Our target is a thioredoxin family protein from Psychrobacter: MHDDNIEVLRARVIAANPSLNTAENNNQWWLLGTSGCHLCDIAEQILTQFQAVQPISYQNVDIADFDEALMMEFATAIPVILTPSKRLNYPFSVMDLQQLLA

We start from this 91-residue minibinder: MSKEIEEIKGIFMKLIDSVAKEWVKSEEEYNEVYREAIKFFESFDDEFWERLYEMYKKDPDQVKEFINVLVQRAAKKIERKKEKEKRKKKQ

A model of the two together, with the target as the first chain:
Amino acid sequence: MHDDNIEVLRARVIAANPSLNTAENNNQWWLLGTSGCHLCDIAEQILTQFQAVQPISYQNVDIADFDEALMMEFATAIPVILTPSKRLNYPFSVMDLQQLLA
Amino acid sequence: MSKEIEEIKGIFMKLIDSVAKEWVKSEEEYNEVYREAIKFFESFDDEFWERLYEMYKKDPDQVKEFINVLVQRAAKKIERKKEKEKRKKKQ
Repeated sequence: MHDDNIEVLRARVIAANPSLNTAENNNQWWLLGTSGCHLCDIAEQILTQFQAVQPISYQNVDIADFDEALMMEFATAIPVILTPSKRLNYPFSVMDLQQLLA
Repeated sequence: MSKEIEEIKGIFMKLIDSVAKEWVKSEEEYNEVYREAIKFFESFDDEFWERLYEMYKKDPDQVKEFINVLVQRAAKKIERKKEKEKRKKKQ
């Protein structure tokens, strides 16, 4: 019901980065960030810890490639995890990642 | 004009400069990237600057990551422009 906002956001991200438009990528988690982002590196470490216990896959998405309006949707909140149905802004823990699976 | 807004603008300028020097290899490219990033900075109104100041007090690293995005976006724009010019000359 309120997941409509996330579906719209994911469609906008695919429009900005068409290589994400595959069946596998549409079901993946996306880590939205940019190169040289220290907090994004920390987020990847947390995701690596989580992957040891849950078989999730994720892909890095660089928001510097987005148009201005879409970039500003995320730019003050990166790193951001965007699943097919949920959004989670940093900071987050392995337990917060577990809740994204529910 | 509040003191907090002038303070955060000064911090922003220093961070843009620092991040731009990290990403570019020449003074010419640095100047182009810096100018492109500054255009975006100058479009912010006072309300947004106050938000950035509050963000900076709570989590300065998130403000730095925002600046990283602005600088990298500017650098990508300059790189794409230069690649287009190369292709025109080769065509």

The site spans target residues Thr34 to Leu39 and Asp62 to Ile78. The binder lays its fourth helix across both stretches, with side chains from its other helices alongside. All structures and binding outcomes here come from computation, not experiment. Residues are the binder's unless assigned to the target.

We begin with Q72N. Gln72 rests on target Ser35 and hydrogen-bonds to its backbone. Predicted affinity increases, making this mutant the running best. Asn72 keeps the backbone bond and adds bonds to target Thr34 and Ser35, so the shorter amide probably fits this loop better.

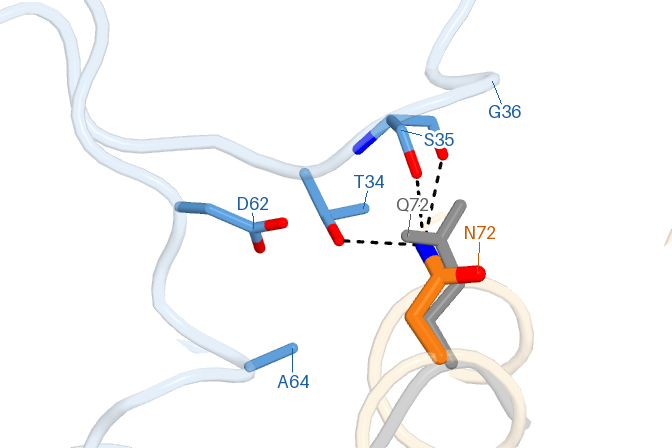
Q72N beside target Thr34 and Ser35, with the old side chain gray, the new one orange and target residues blue. Each close-up shows one of several predicted models, with close polar atoms joined by dashes; the discussion ignores those that don't recur across predictions.

Next come M55A, E65R and R73M. Met55 touches target Thr76. Glu65 lies against target Cys37, Leu39 and Ile78, bonding to the backbone of His38 and Leu39. Arg73 contacts target Ala64, Glu68, Met71 and the Phe66 backbone. The mutant scores far below the running best. Ala55 loses contact, Met73 loses the backbone bond, and Arg65 shifts to target Ile78's backbone. Any of these could contribute.

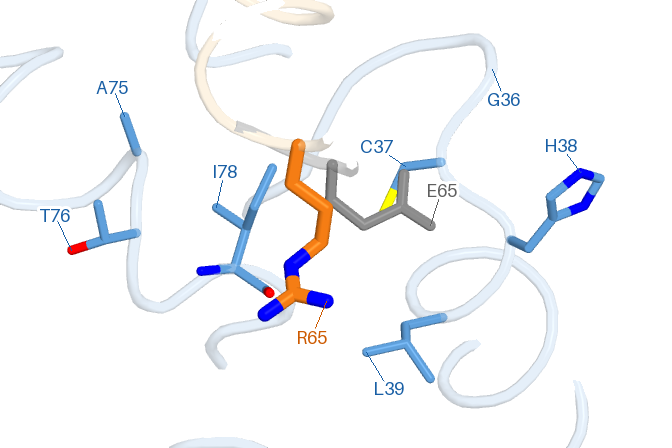
E65R near target His38, Leu39 and Ile78.

Now take F48R, F66K, N72P and R73N. Both phenylalanines touch target Met72, while Asn72 and Arg73 supply hydrogen bonds. This is predicted to be very harmful, and no reliable binding pose emerges. Charges in a greasy patch and proline within a helix are plausible causes.

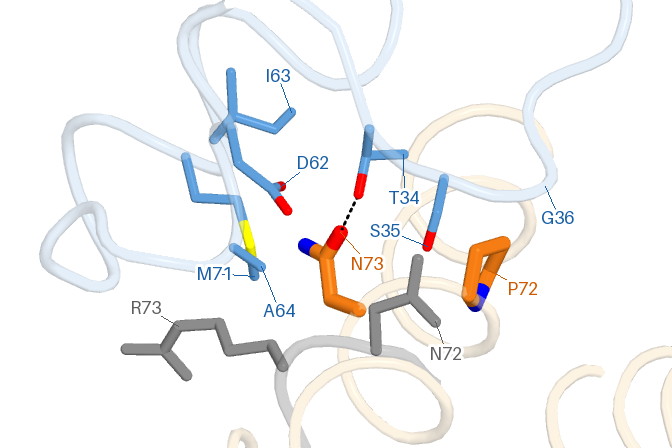
R73N and N72P near target Thr34, Ser35 and Met71.

Consider M1N, Y30R, M55L and R73K. Met1 and Tyr30 have no stable target contact, Met55 meets target Thr76, and Arg73 bonds to target Phe66's backbone. The set is predicted to boost binding and is carried forward. Leu55 keeps its contact, and Lys73 bonds to the backbones of both target Ala64 and Phe66. Phe44 replaces Phe40 against target Met72, and Lys77 gains a salt bridge to target Glu68. The added polar contacts may help, though no edit is isolated.

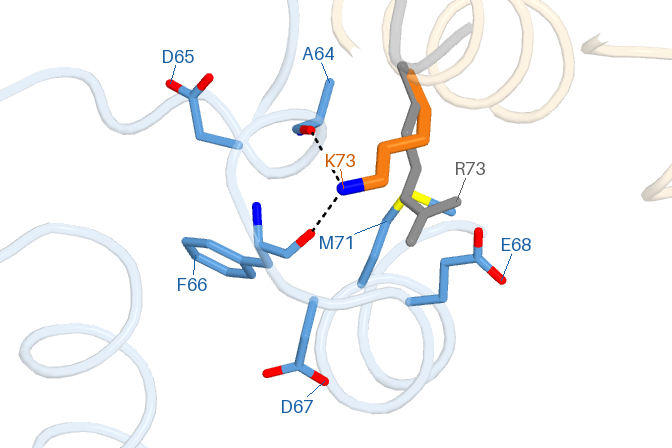
R73K near target Ala64, Phe66 and Glu68.

We turn to E65K, L70M, K73H and K77L. Glu65 and Lys73 bond to target backbone, Leu70 grazes target Met71 and Met72, and Lys77 pairs with target Glu68. Predicted affinity decreases sharply. The binder cannot be placed with confidence, perhaps because several polar attachments are disturbed together.

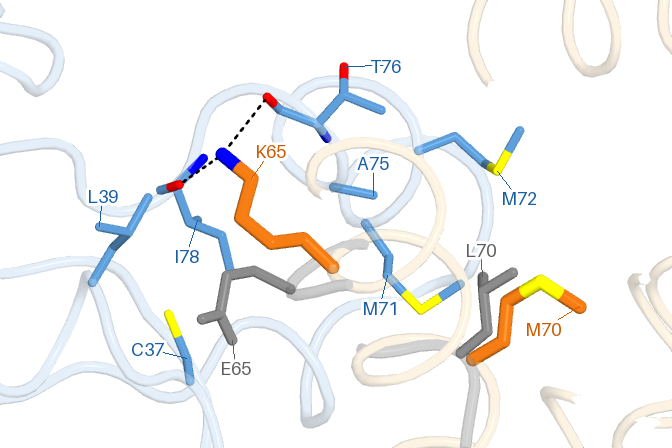
E65K and L70M near target Cys37, Leu39 and Met71.

What about F66Y, N68F and R80I? Phe66 covers target Met72, Ala75 and Thr76, Asn68 bonds to target Gly36's backbone, and Arg80 brushes target Asp65. The combination is predicted to be strongly deleterious. Tyr66 loses target Thr76, Phe68 touches target Gly36 without bonding, and Val69 loses target Ile78. An awkward hydroxyl or the missing amide may be responsible.

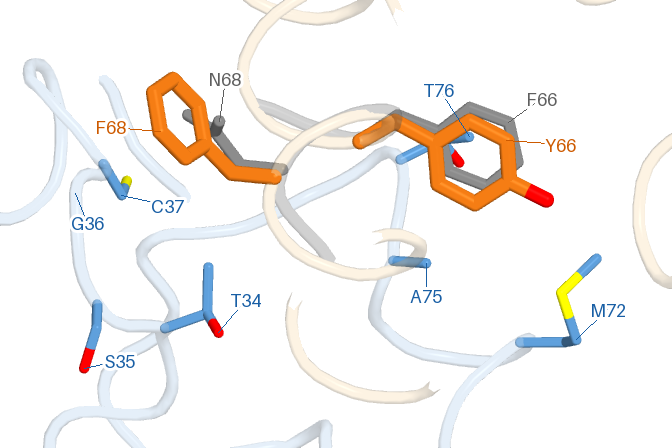
F66Y and N68F near target Gly36, Met72 and Thr76.

Another mutant combines L55R, E65R, V69A and R80E. Leu55 touches target Thr76, Glu65 holds target His38 and Leu39, and Arg80 skims target Asp65. Val69 nestles among target Thr34, Ile63, Met71, Ala75 and Ile78. This is predicted to diminish binding greatly. Both new arginines find hydrogen bonds around target Thr76, but the glutamate's bonds vanish and Ala69 reaches only target Ile63 and Met71. The gains apparently cannot cover the losses.

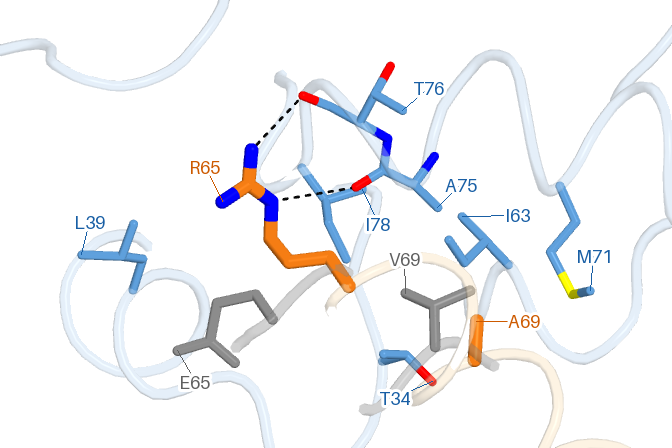
E65R and V69A near target Ile63, Met71 and Thr76.

Then we have E65R, F66L, N68D and L70K. Glu65 and Asn68 bond to backbone on either side of target Cys37, while Phe66 and, faintly, Leu70 touch target Met72. The mutant scores far below the running best and has no dependable pose. Losing the glutamate and putting charge beside the target's methionines are both suspects.

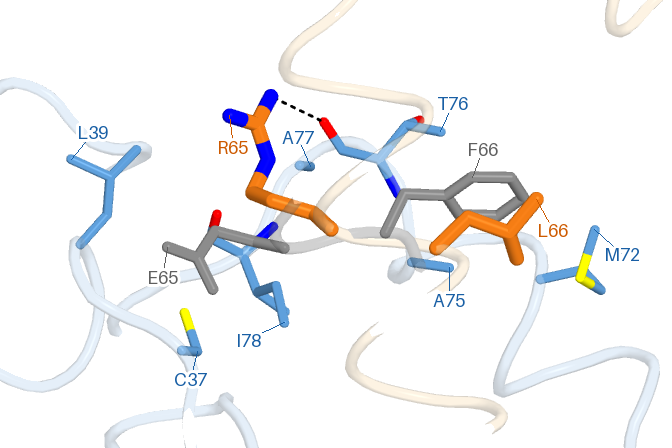
E65R and F66L near target Leu39, Met72 and Thr76.

Here is V69Q alone, changing the valine in the pocket around target Ile63, Met71 and Ile78. Predicted affinity decreases steeply, leaving no trustworthy pose. Glutamine is probably too long and polar for this largely hydrophobic space.

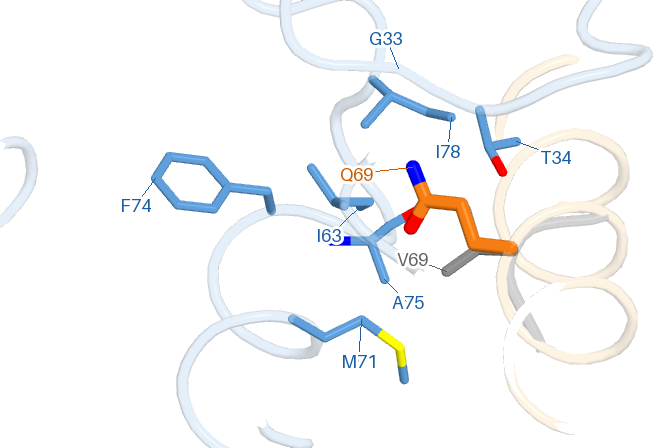
V69Q laid onto the earlier design's pose, near target Ile63, Met71 and Ile78.

Now try L55I, V69I and R80K. Leu55 meets target Thr76, Val69 occupies that pocket, and Arg80 just reaches target Asp65. The edits are predicted to be harmful. Both isoleucines retain their predecessors' partners, and Lys80 has none. The pocket might be crowded, but the contacts offer no clear explanation.

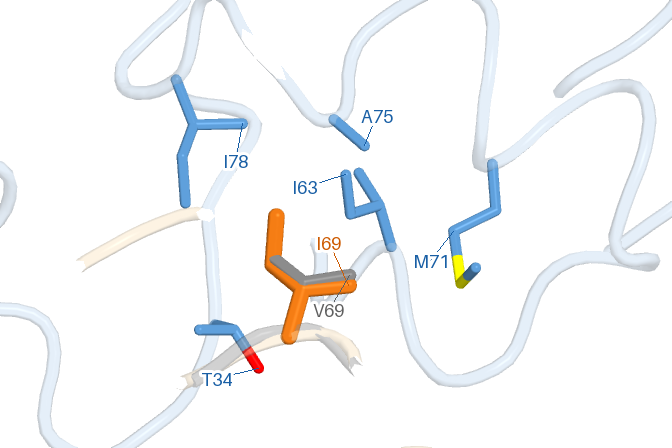
V69I among target Thr34, Ile63, Met71, Ala75 and Ile78.

E65Q changes only the glutamate that bonds to the backbone of target His38 and Leu39. It is predicted to diminish binding. Gln65 keeps the same packing but loses the bond to target Leu39. A carboxylate likely suits this spot because both oxygens can accept bonds from backbone NH groups at the start of a target helix.

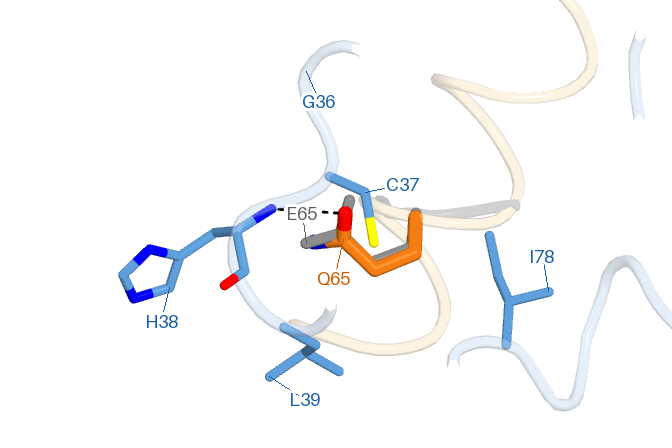
E65Q beside target Cys37, His38 and Leu39.

We move to F44D, V69I and R80Q. Phe44 leans on target Met72, Val69 sits in its pocket, and Arg80 grazes target Asp65. This mutant is predicted to be highly deleterious. Asp44 and Gln80 make no lasting contact, Ile69 additionally reaches target Ala64, and Lys77 loses its salt bridge. Since the earlier V69I mutant suffers less, an acid replacing the ring beside the target methionine may add to the cost.

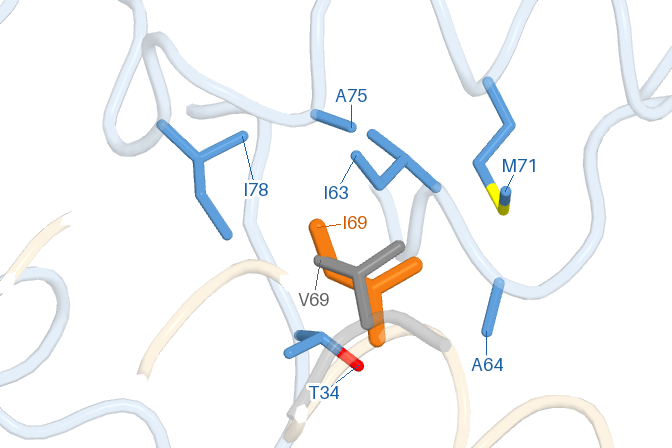
V69I among target Ile63, Ala64, Met71 and Ile78.

K90N alters a lysine near the binder's C-terminus with no regular target partner. It is predicted to be neutral and is not kept. Asn90 has no partner either, which probably explains the result.

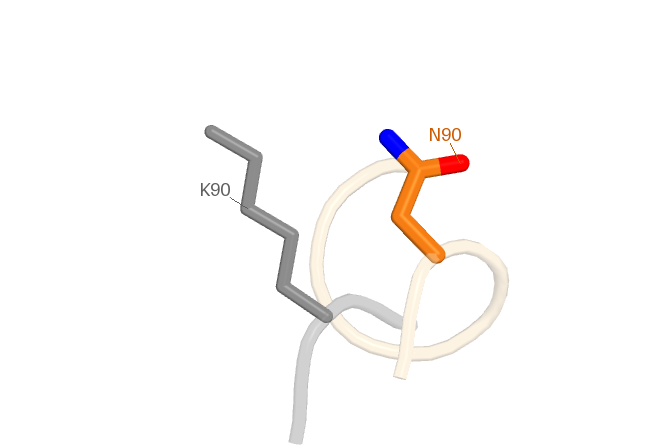
K90N, with no target residue close enough to draw.

E50Q changes a third-helix glutamate that does not engage the target. Predicted affinity stays about level, and the running best stands. Gln50 also stays clear, so this charge seems to matter little.

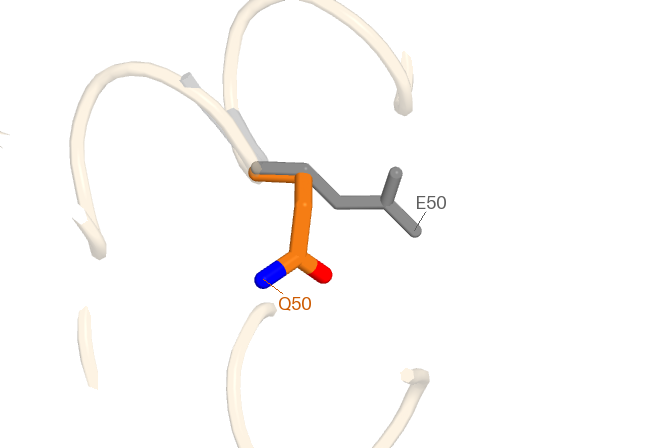
E50Q, with no target residue within drawing range.

Now consider E4H and E22K in the first helix, with A75I in the fourth. None of the old residues holds a target contact. The mutant is predicted to be beneficial and becomes the running best. The new residues also lack contacts. Elsewhere, Gln62 gains a bond to target Thr76's backbone, Leu55 leaves that threonine, and Asn72 loses its bond to target Ser35's side chain. These shifts do not readily explain the gain.

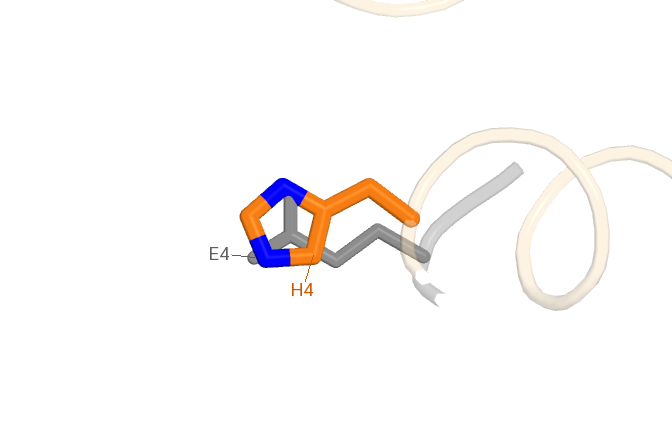
E4H, with no target residue near enough to show.

Take F40K, F44I, E65F and V69D. Phe40 touches target Glu68 and Met71, Phe44 meets target Met72, Glu65 bonds to target backbone, and Val69 fills the pocket. Predicted affinity decreases drastically, with no credible pose. Burying an acid and removing the glutamate's bonds are likely contributors.

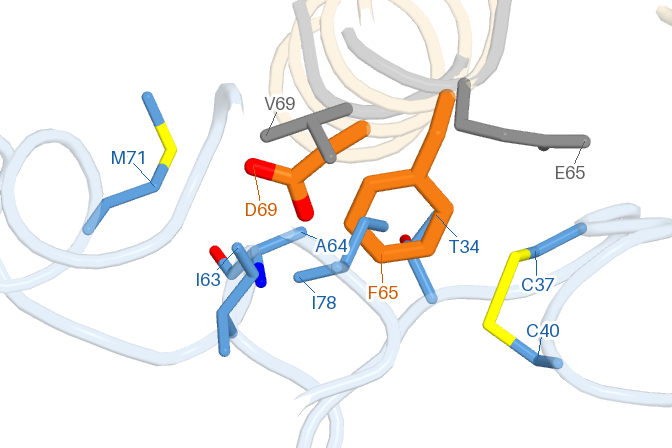
E65F and V69D laid onto the earlier design's pose, near target Cys37, Ile63 and Ile78.

The best design overall carries M1N, E4H, E22K, Y30R, M55L, Q72N, R73K and A75I, and is predicted to bind far better than the start: NSKHIEEIKGIFMKLIDSVAKKWVKSEEERNEVYREAIKFFESFDDEFWERLYELYKKDPDQVKEFINVLVNKAIKKIERKKEKEKRKKKQ

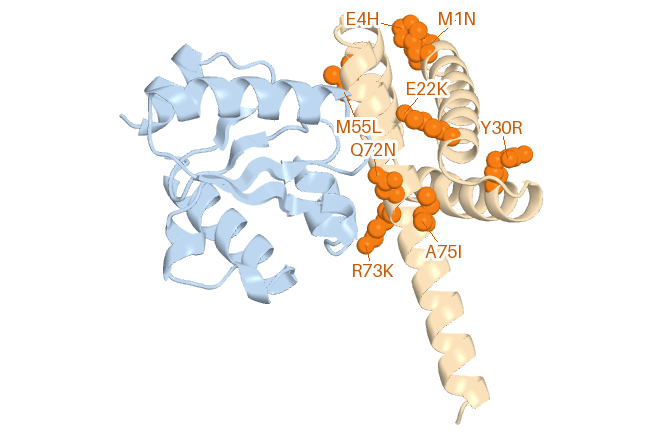
The final complex, with the target pale blue, the binder pale orange and side chains that differ from the start as orange spheres.

So what does this target want? The clearest predictions, from single edits, favor glutamate at binder position 65 for the backbone of target His38 and Leu39, a compact hydrophobic valine at 69 for the pocket, and the short amide of asparagine at 72 for target Thr34 and Ser35.

Less certainly, because the edits come in groups, they favor Phe40, Phe44, Phe48 and Phe66 around the target's methionines, Asn68 and Lys73 for backbone bonds, and Lys77 opposite target Glu68. Gln62's backbone bonds and Lys76's salt bridge to target Asp65 also appear, but go untested. The predictions argue against removing or reversing the charge at 65, making 69 polar and, more tentatively, resizing that valine or putting charges in the aromatic patch.